The surface this binder covers on HypA, a hydrogenase maturation factor from the TACK group of archaea, is mostly helical, with exposed aromatic and aliphatic side chains bordered by acidic ones. The binder is an 80-residue minibinder that meets it with its first and third helices. All structures and binding effects described here come from computation, not from measurement.

The target sequence is: MHEWALAESIVLGVAEYVKGVGGSAAKRVVVSLGELQAIDKEVFEFALKELVRESPVKIGEIELIDEEAKFRCRLCGYVWRLKDVNLSEEVREAIHFVPEVVHTFLKCPKCGSRDYEVVSGRGVKVVSVEVIKDG

The starting binder is: DEEKQKEMLRFIKELKKKQRKSFMQLFKAKRRGDREALLSLYEEFTDFLDEMLEKVGDKFEPIVDHIYSLLDYVEEFVMQ

The predicted pose of the binder on its target:
Amino acid sequence: MHEWALAESIVLGVAEYVKGVGGSAAKRVVVSLGELQAIDKEVFEFALKELVRESPVKIGEIELIDEEAKFRCRLCGYVWRLKDVNLSEEVREAIHFVPEVVHTFLKCPKCGSRDYEVVSGRGVKVVSVEVIKDG
Amino acid sequence: DEEKQKEMLRFIKELKKKQRKSFMQLFKAKRRGDREALLSLYEEFTDFLDEMLEKVGDKFEPIVDHIYSLLDYVEEFVMQ
Repeated sequence: MHEWALAESIVLGVAEYVKGVGGSAAKRVVVSLGELQAIDKEVFEFALKELVRESPVKIGEIELIDEEAKFRCRLCGYVWRLKDVNLSEEVREAIHFVPEVVHTFLKCPKCGSRDYEVVSGRGVKVVSVEVIKDG
Repeated sequence: DEEKQKEMLRFIKELKKKQRKSFMQLFKAKRRGDREALLSLYEEFTDFLDEMLEKVGDKFEPIVDHIYSLLDYVEEFVMQ
């Protein structure tokens, strides 16, 4: 799912939620963006700005927070975060941009297995919506 | 191996740089209703992606998969 379509889904989803609870506007929206979602944050923020301006419901502020990437080794059960390993910034950016390359650069830090799963960091979620009700 | 990893990183970096620039330009062109610019940017970006596919060949499946996803996405975006 790419930046524009994702931003559109979020803005429309927030608008629908606000209407559904009888509100007139969203004062503040918090969106969690996973480290492994393959989204260019700068492009995504641009798309959000543009789509908020056209939203049928006024949206005041959108805050983006990170969802940390976590892995679980299938062989030994060790759990680690992407930030717990020593990687160059170039490798980190590559994994962020094309998450599927993670297996090229990472093995389980404890046992060396390449057989591990992603347990978090692939989500995009509206974590909270602060609704304004006129009245 | 390290040489393959370095080659992979170079492709990803080049792709990221072009994708960011092209997406910003495409979004802006669509936003202002400039259909001619939108189609021109679409053609430029798809030409770049086709060239990248040729360079990558079958060496780096995740990059190939990413490029095909981009081709589908940008076509849908422009057709909207």

Each round makes one or more swaps in the reference, meaning the best design so far, and is compared with it.

After Phe27Arg, does the binder bind the target more or less avidly? Less avidly, the prediction says. In the binder's first helix, Phe27 rests against the target's Trp4, Val43 and Phe46. Arginine only grazes Phe46, and the binder's nearby Met24 and Lys28 lose their packing too. A charged side chain seems a poor match for this nonpolar patch, and the swap is dropped.

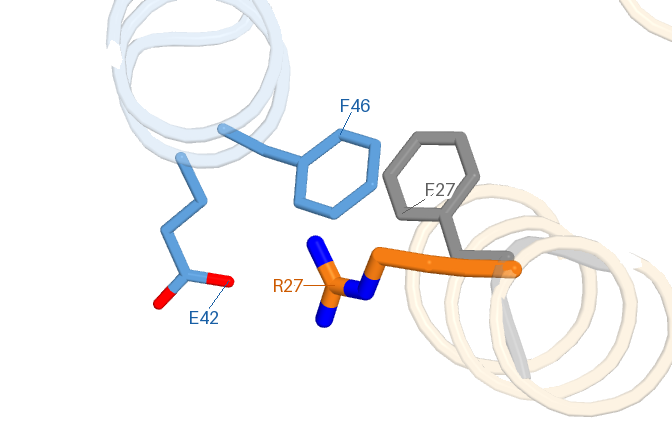
Phe27Arg near the target's Glu42 and Phe46, with the old binder laid onto the new pose, the old side chain gray, the new one orange and target residues blue. The close-ups each come from a single predicted structure, whose polar contacts are dashed; the description keeps to bonds found in a majority of the models.

Can Ile12Asp be regarded as beneficial for engaging the target? No, it is predicted to be severely detrimental. Ile12, earlier in the same helix, nestles among the target's Ala94, Phe97, Val98 and Val101. With aspartate, the binder cannot be placed reliably, so there are no new contacts to read. The likely cost is stripping water from a carboxylate in greasy surroundings. Ile12 stays.

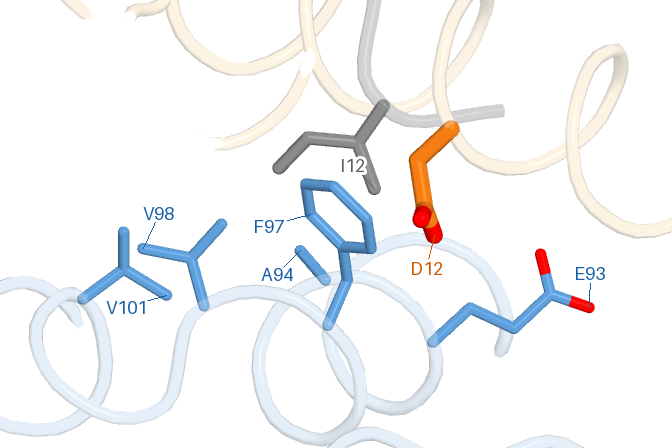
Ile12Asp with the target's Glu93, Ala94, Phe97, Val98 and Val101.

What happens to binding if we go with Tyr73Trp? Nothing really; it is predicted to be roughly unchanged. Tyr73, in the binder's third helix, leans on the target's His2. The larger tryptophan ring does the same and finds no further partner, so tyrosine remains.

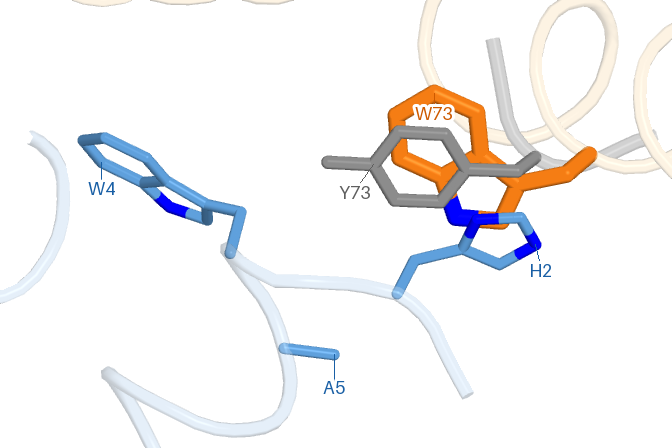
Tyr73Trp beside the target's His2, Trp4 and Ala5.

Would a variant with Met8Val, Leu15Tyr and Phe77Ile be preferred over the reference? No, the reference is expected to bind far better. Met8 spans the target's Val101, Thr104 and Phe105, whereas the shorter valine reaches only Phe105. Tyr15 gives up leucine's contact with the target's Phe97, and Ile77, in the third helix, no longer holds against the target's Trp4. The binder's Arg31 also loses its salt bridge to the target's Glu50. Packing thins at every changed site, so no single swap can be blamed, and none is kept.

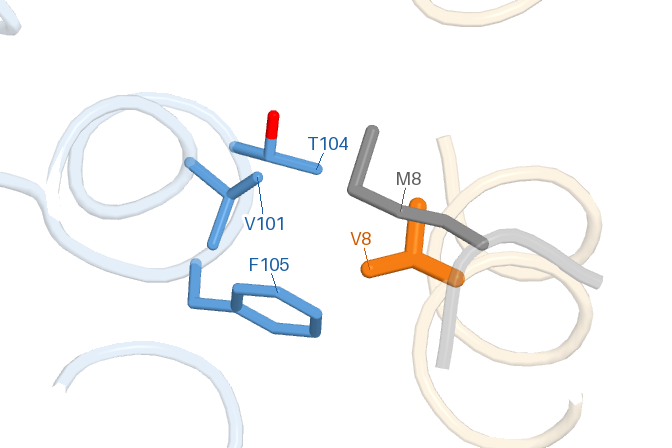
Met8Val with the target's Val101, Thr104 and Phe105.

True or false: Lys16Arg strengthens binding to the target. False; predicted binding is essentially unchanged. Both side chains lie against the target's Phe97, and arginine adds a salt bridge to its Glu93. Exposed charge pairs compete with water, which may be why this one brings no clear gain. The reference keeps Lys16.

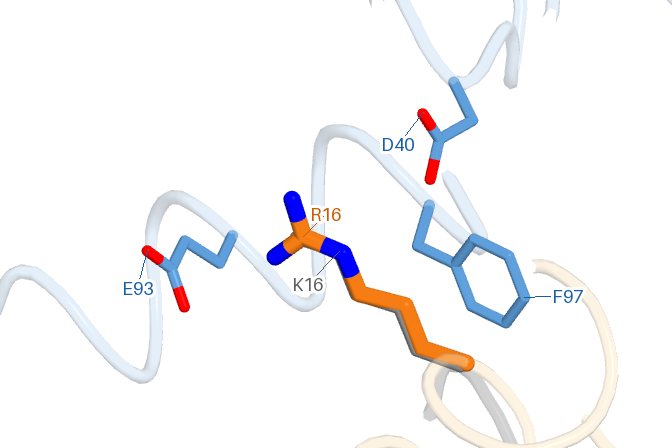
Lys16Arg among the target's Asp40, Glu93 and Phe97.

What's the verdict on Phe27Ile? Favourable: modelled binding improves. Isoleucine keeps phenylalanine's contacts with the target's Trp4 and Phe46 and trades Val43 for Met1. The binder's Phe23 and Tyr73 now touch Met1 as well, and Tyr73 forms a backbone-to-backbone hydrogen bond with it. A smaller side chain that is still nonpolar may let the target's N-terminus settle against the binder. This design becomes the reference.

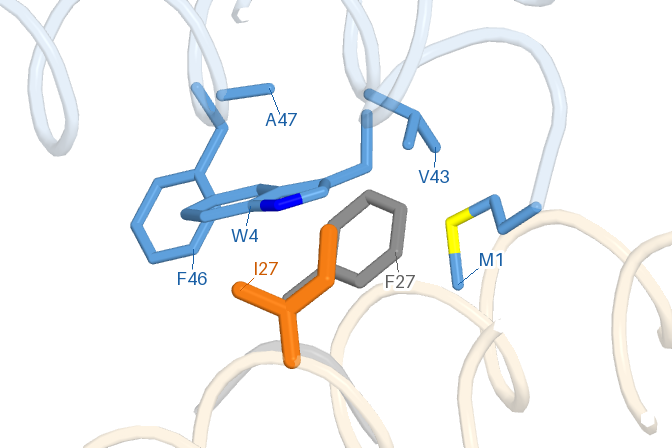
Phe27Ile with the target's Met1, Trp4, Val43, Phe46 and Ala47.

After Tyr73Glu, is the target bound more or less avidly? Apparently neither; computed binding looks unchanged. Glutamate gives up the ring's packing on the target's Met1 and His2 but preserves the hydrogen bond to Met1. That bond joins the two backbones, so it needs no particular side chain. Tyr73 is retained.

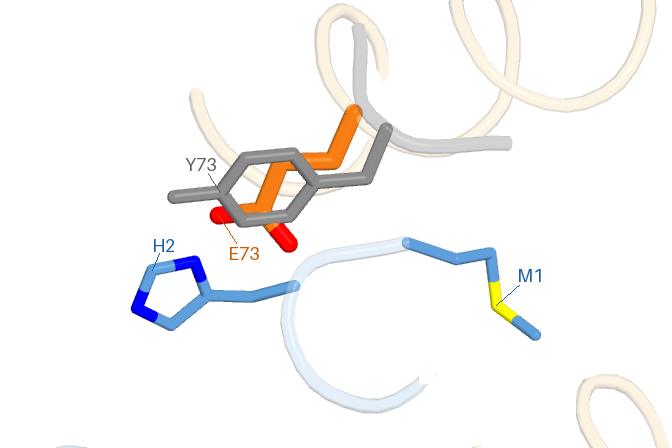
Tyr73Glu next to the target's Met1 and His2.

Can Leu9Met, Ile12Phe and Arg31Glu together be regarded as beneficial? No, the model finds them strongly detrimental. Met9 keeps leucine's contact with the target's Glu90 but leaves Val91 and Phe105 for Ala94. Phe12 still touches the target's Ala94 and Phe97, but exchanges Val98 and Val101 for Glu93. Farther along the helix, Arg31's salt bridges to the target's Glu50 and Glu54 give way to an acid facing acids. Lost nonpolar packing and charge repulsion could both contribute, and the set is discarded.

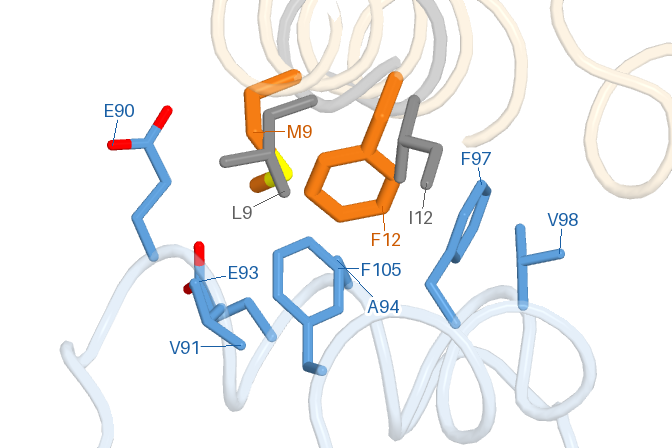
Ile12Phe and Leu9Met with the target's Glu90, Val91, Ala94, Phe97, Val98 and Phe105.

What happens to binding with Tyr73Asp? The prediction stays about where it was. Aspartate loses tyrosine's contact with the target's His2 but still touches Met1 and keeps the backbone hydrogen bond to it. Even a short acid appears acceptable here, though it gives no reason to change the reference.

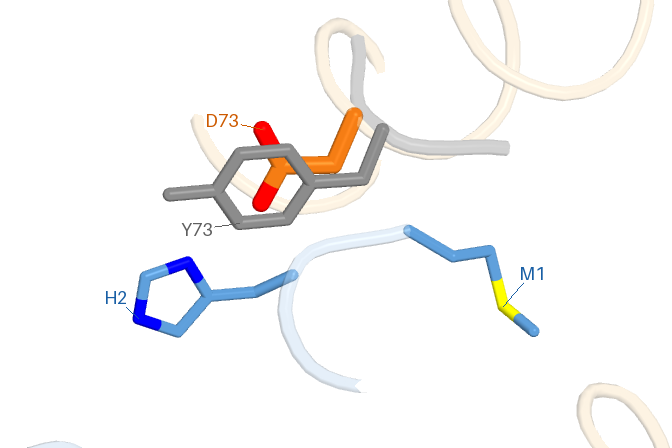
Tyr73Asp beside the target's Met1 and His2.

Would a variant with Leu15Ile, Arg20Lys and Phe23Ala be preferred over the reference? Yes, it is predicted to bind better. Ile15 touches the target's Phe97 as leucine does, and Lys20 preserves arginine's salt bridges to the target's Asp40 and Glu42. Ala23 keeps the contacts with the target's Met1 and Val43 but no longer reaches Glu3, which now hydrogen bonds to the binder's Gln19. The binder's Tyr73 also gains a hydrogen bond to the target's His2. Removing the ring may make room around Glu3, but the swaps arrive together and none can claim the credit. All three are carried forward.

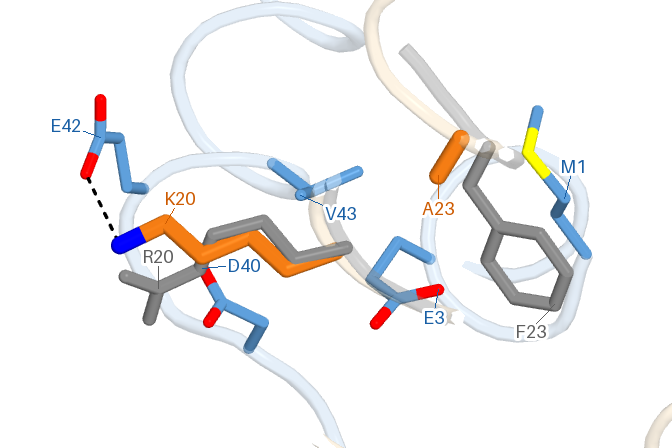
Arg20Lys and Phe23Ala with the target's Met1, Glu3, Asp40, Glu42 and Val43.

True or false: combining Leu9Lys, Lys20Ala and Ile27Val strengthens binding. False; predicted binding gets much weaker. Lys9 forms a salt bridge with the target's Glu90 but lets go of Val91. Ala20 forfeits the salt bridges to the target's Asp40 and Glu42 and merely brushes the surface. Val27 keeps isoleucine's partners, the target's Met1, Trp4 and Phe46. The contacts cast suspicion on positions 9 and 20, without clearing the smaller valine. The reference stands.

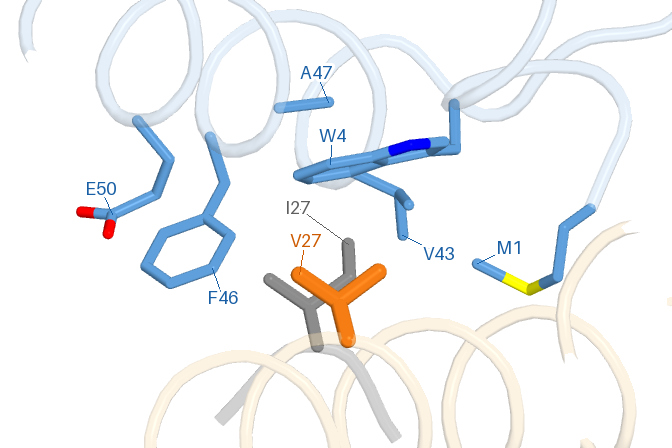
Ile27Val with the target's Met1, Trp4, Val43, Phe46, Ala47 and Glu50.

What's the verdict on Lys30Tyr? Neutral, with computed binding about the same. Lys30, in the first helix, has no lasting contact with the target, while tyrosine reaches the target's Trp4. Aromatic rings can pack well together, but this peripheral contact seems to add little, and it is not adopted.

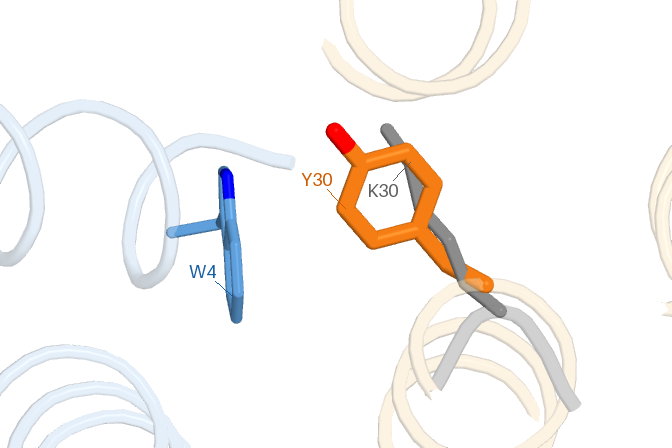
Lys30Tyr near the target's Trp4.

After Gln5Glu, Lys20Arg and Ala23Leu, does the binder bind more or less avidly? Less avidly, according to the model. Glu5 still packs against the target's Thr104 and Phe105 but loses glutamine's hydrogen bond to the Thr104 backbone. Arg20 keeps lysine's salt bridges. Leu23 touches the target's Val43 but not Met1, which also loses its contact with the binder's Ile27 and its backbone bond to Tyr73. The link from the binder's Gln19 to the target's Glu3 goes too. Bulk at position 23 may disturb the target's N-terminus, though that swap is not isolated. None is kept.

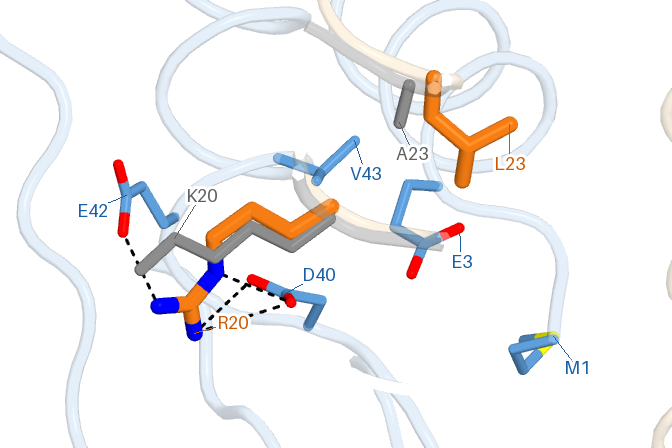
Lys20Arg and Ala23Leu with the target's Met1, Glu3, Asp40, Glu42 and Val43.

Can Gln5Thr be regarded as beneficial? No, it is inconsequential for predicted binding. Near the start of the first helix, the shorter threonine touches the target's Phe105 but loses both the packing and the hydrogen bond with Thr104. The binder's Met8 also slips off the target's Val101. These contacts at the end of the interface appear dispensable, but with nothing gained Gln5 stays.

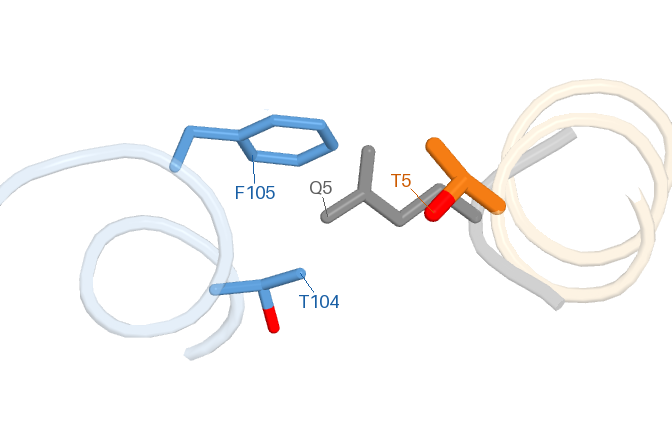
Gln5Thr beside the target's Thr104 and Phe105.

What happens to binding if we go with Ile12Phe, Lys20Tyr and Lys28Tyr? It is predicted to get far weaker. Phe12 again reaches the target's Glu93 at the expense of Val98 and Val101. Tyr20 hydrogen bonds to the target's Glu42 but cannot replace lysine's charge pairing, while Tyr28 lies on the target's Phe46 just as lysine does. The binder's hydrogen bonds to the target's Glu3 and Met1 also disappear. An oversized residue at 12 and a neutral one at 20 are plausible causes, inseparable here, and the set is rejected.

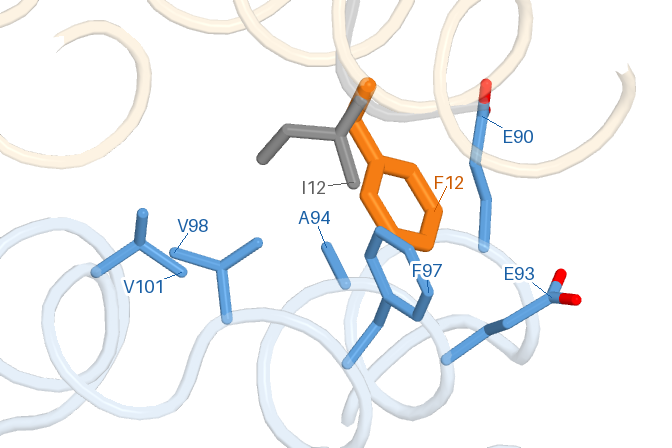
Ile12Phe with the target's Glu90, Glu93, Ala94, Phe97, Val98 and Val101.

Would the Ile12Arg variant be preferred over the reference? No, the reference binds far better in the prediction. Of isoleucine's nonpolar partners on the target, arginine keeps only Val98. The binder's Gln5 parts from the target's Thr104, and Met8 from Val101, and a new salt bridge between the binder's Lys13 and the target's Glu93 does not compensate. Taken with the aspartate result, this suggests that the site resists charge of either sign. Isoleucine remains.

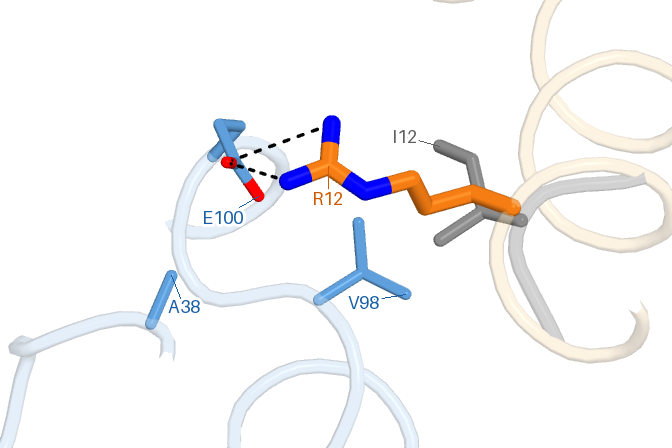
Ile12Arg near the target's Ala38, Val98 and Glu100, with the old binder laid onto the new pose.

True or false: His66Lys strengthens binding to the target. True, predicted binding improves. In the third helix, His66 rests on the target's Phe97 and Val98. Lysine keeps that packing and adds hydrogen bonds to the backbone of the target's Ala38 and Phe97, probably because its long, flexible chain can bring an amino group to their carbonyl oxygens. The binder's Lys16 also gains a salt bridge to the target's Asp40, although Ile12 loses touch with Phe97. This becomes the reference.

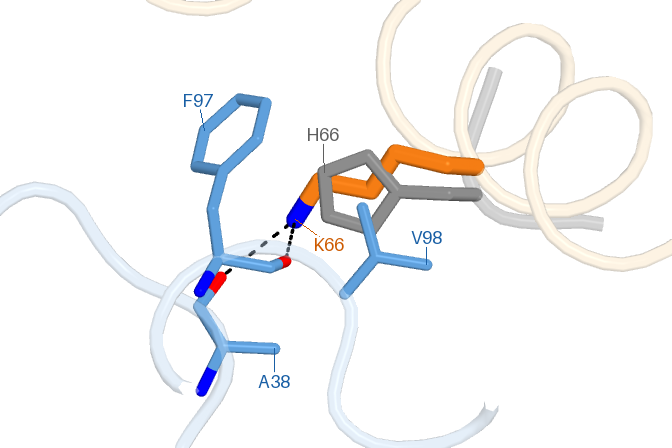
His66Lys with the target's Ala38, Phe97 and Val98.

What's the verdict on Tyr73Glu now that Lys66 is in place? Neutral: modelled binding is about the same. Glutamate keeps tyrosine's backbone bond to the target's Met1 and its packing on Met1 and His2, and adds a hydrogen bond to the His2 backbone. Elsewhere, the binder's Gln80 loses one to the target's Glu8. The position again looks tolerant, and tyrosine stays.

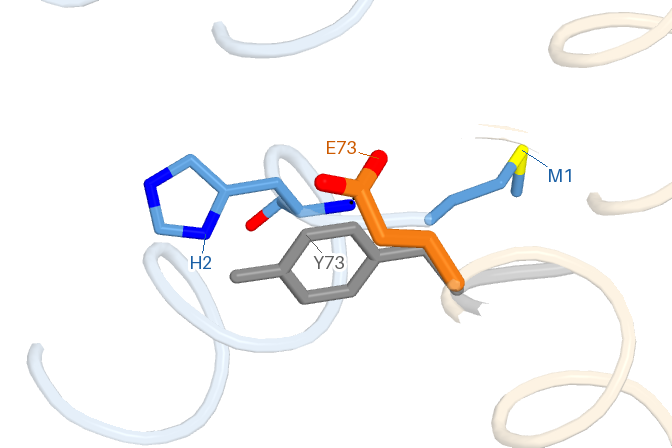
Tyr73Glu with the target's Met1 and His2.

The best design overall carries Leu15Ile, Arg20Lys, Phe23Ala, Phe27Ile and His66Lys. Its interface is modelled with confidence, and it is predicted to bind far better than the starting binder.

Its sequence is: DEEKQKEMLRFIKEIKKKQKKSAMQLIKAKRRGDREALLSLYEEFTDFLDEMLEKVGDKFEPIVDKIYSLLDYVEEFVMQ

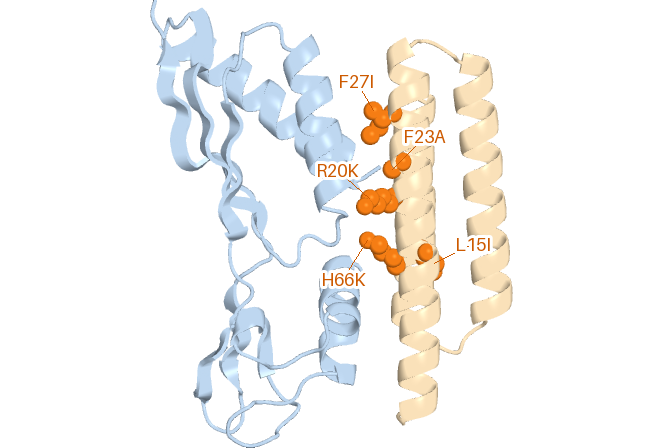
The whole final complex, with the target pale blue, the binder pale orange and the side chains that differ from the start as orange spheres.

So what does this target want from a binder? The predictions favour compact nonpolar side chains at two sites on the first helix: isoleucine at 12, against the target's Ala94, Val98 and Val101, and isoleucine at 27, against its Met1, Trp4 and Phe46. Met8, Leu9, Ile15 and Phe77 supply the surrounding packing, and a small residue at 23 seems to suit the target's N-terminus, though these positions are tested only in combinations.

The predictions also favour lysine at 66, where it can reach the target's backbone. Positive charge at 20 and 31, facing the target's Asp40, Glu42, Glu50 and Glu54, looks worth keeping, again on evidence from combined swaps. Positions 5, 16, 30 and 73 tolerate the single swaps tried, and extra contacts there bring no clear predicted gain. The clearest things to avoid are either charge at 12 and arginine at 27. More tentatively, the predictions argue against a bulky ring at 12 and against giving up the basic side chains that face the target's acids.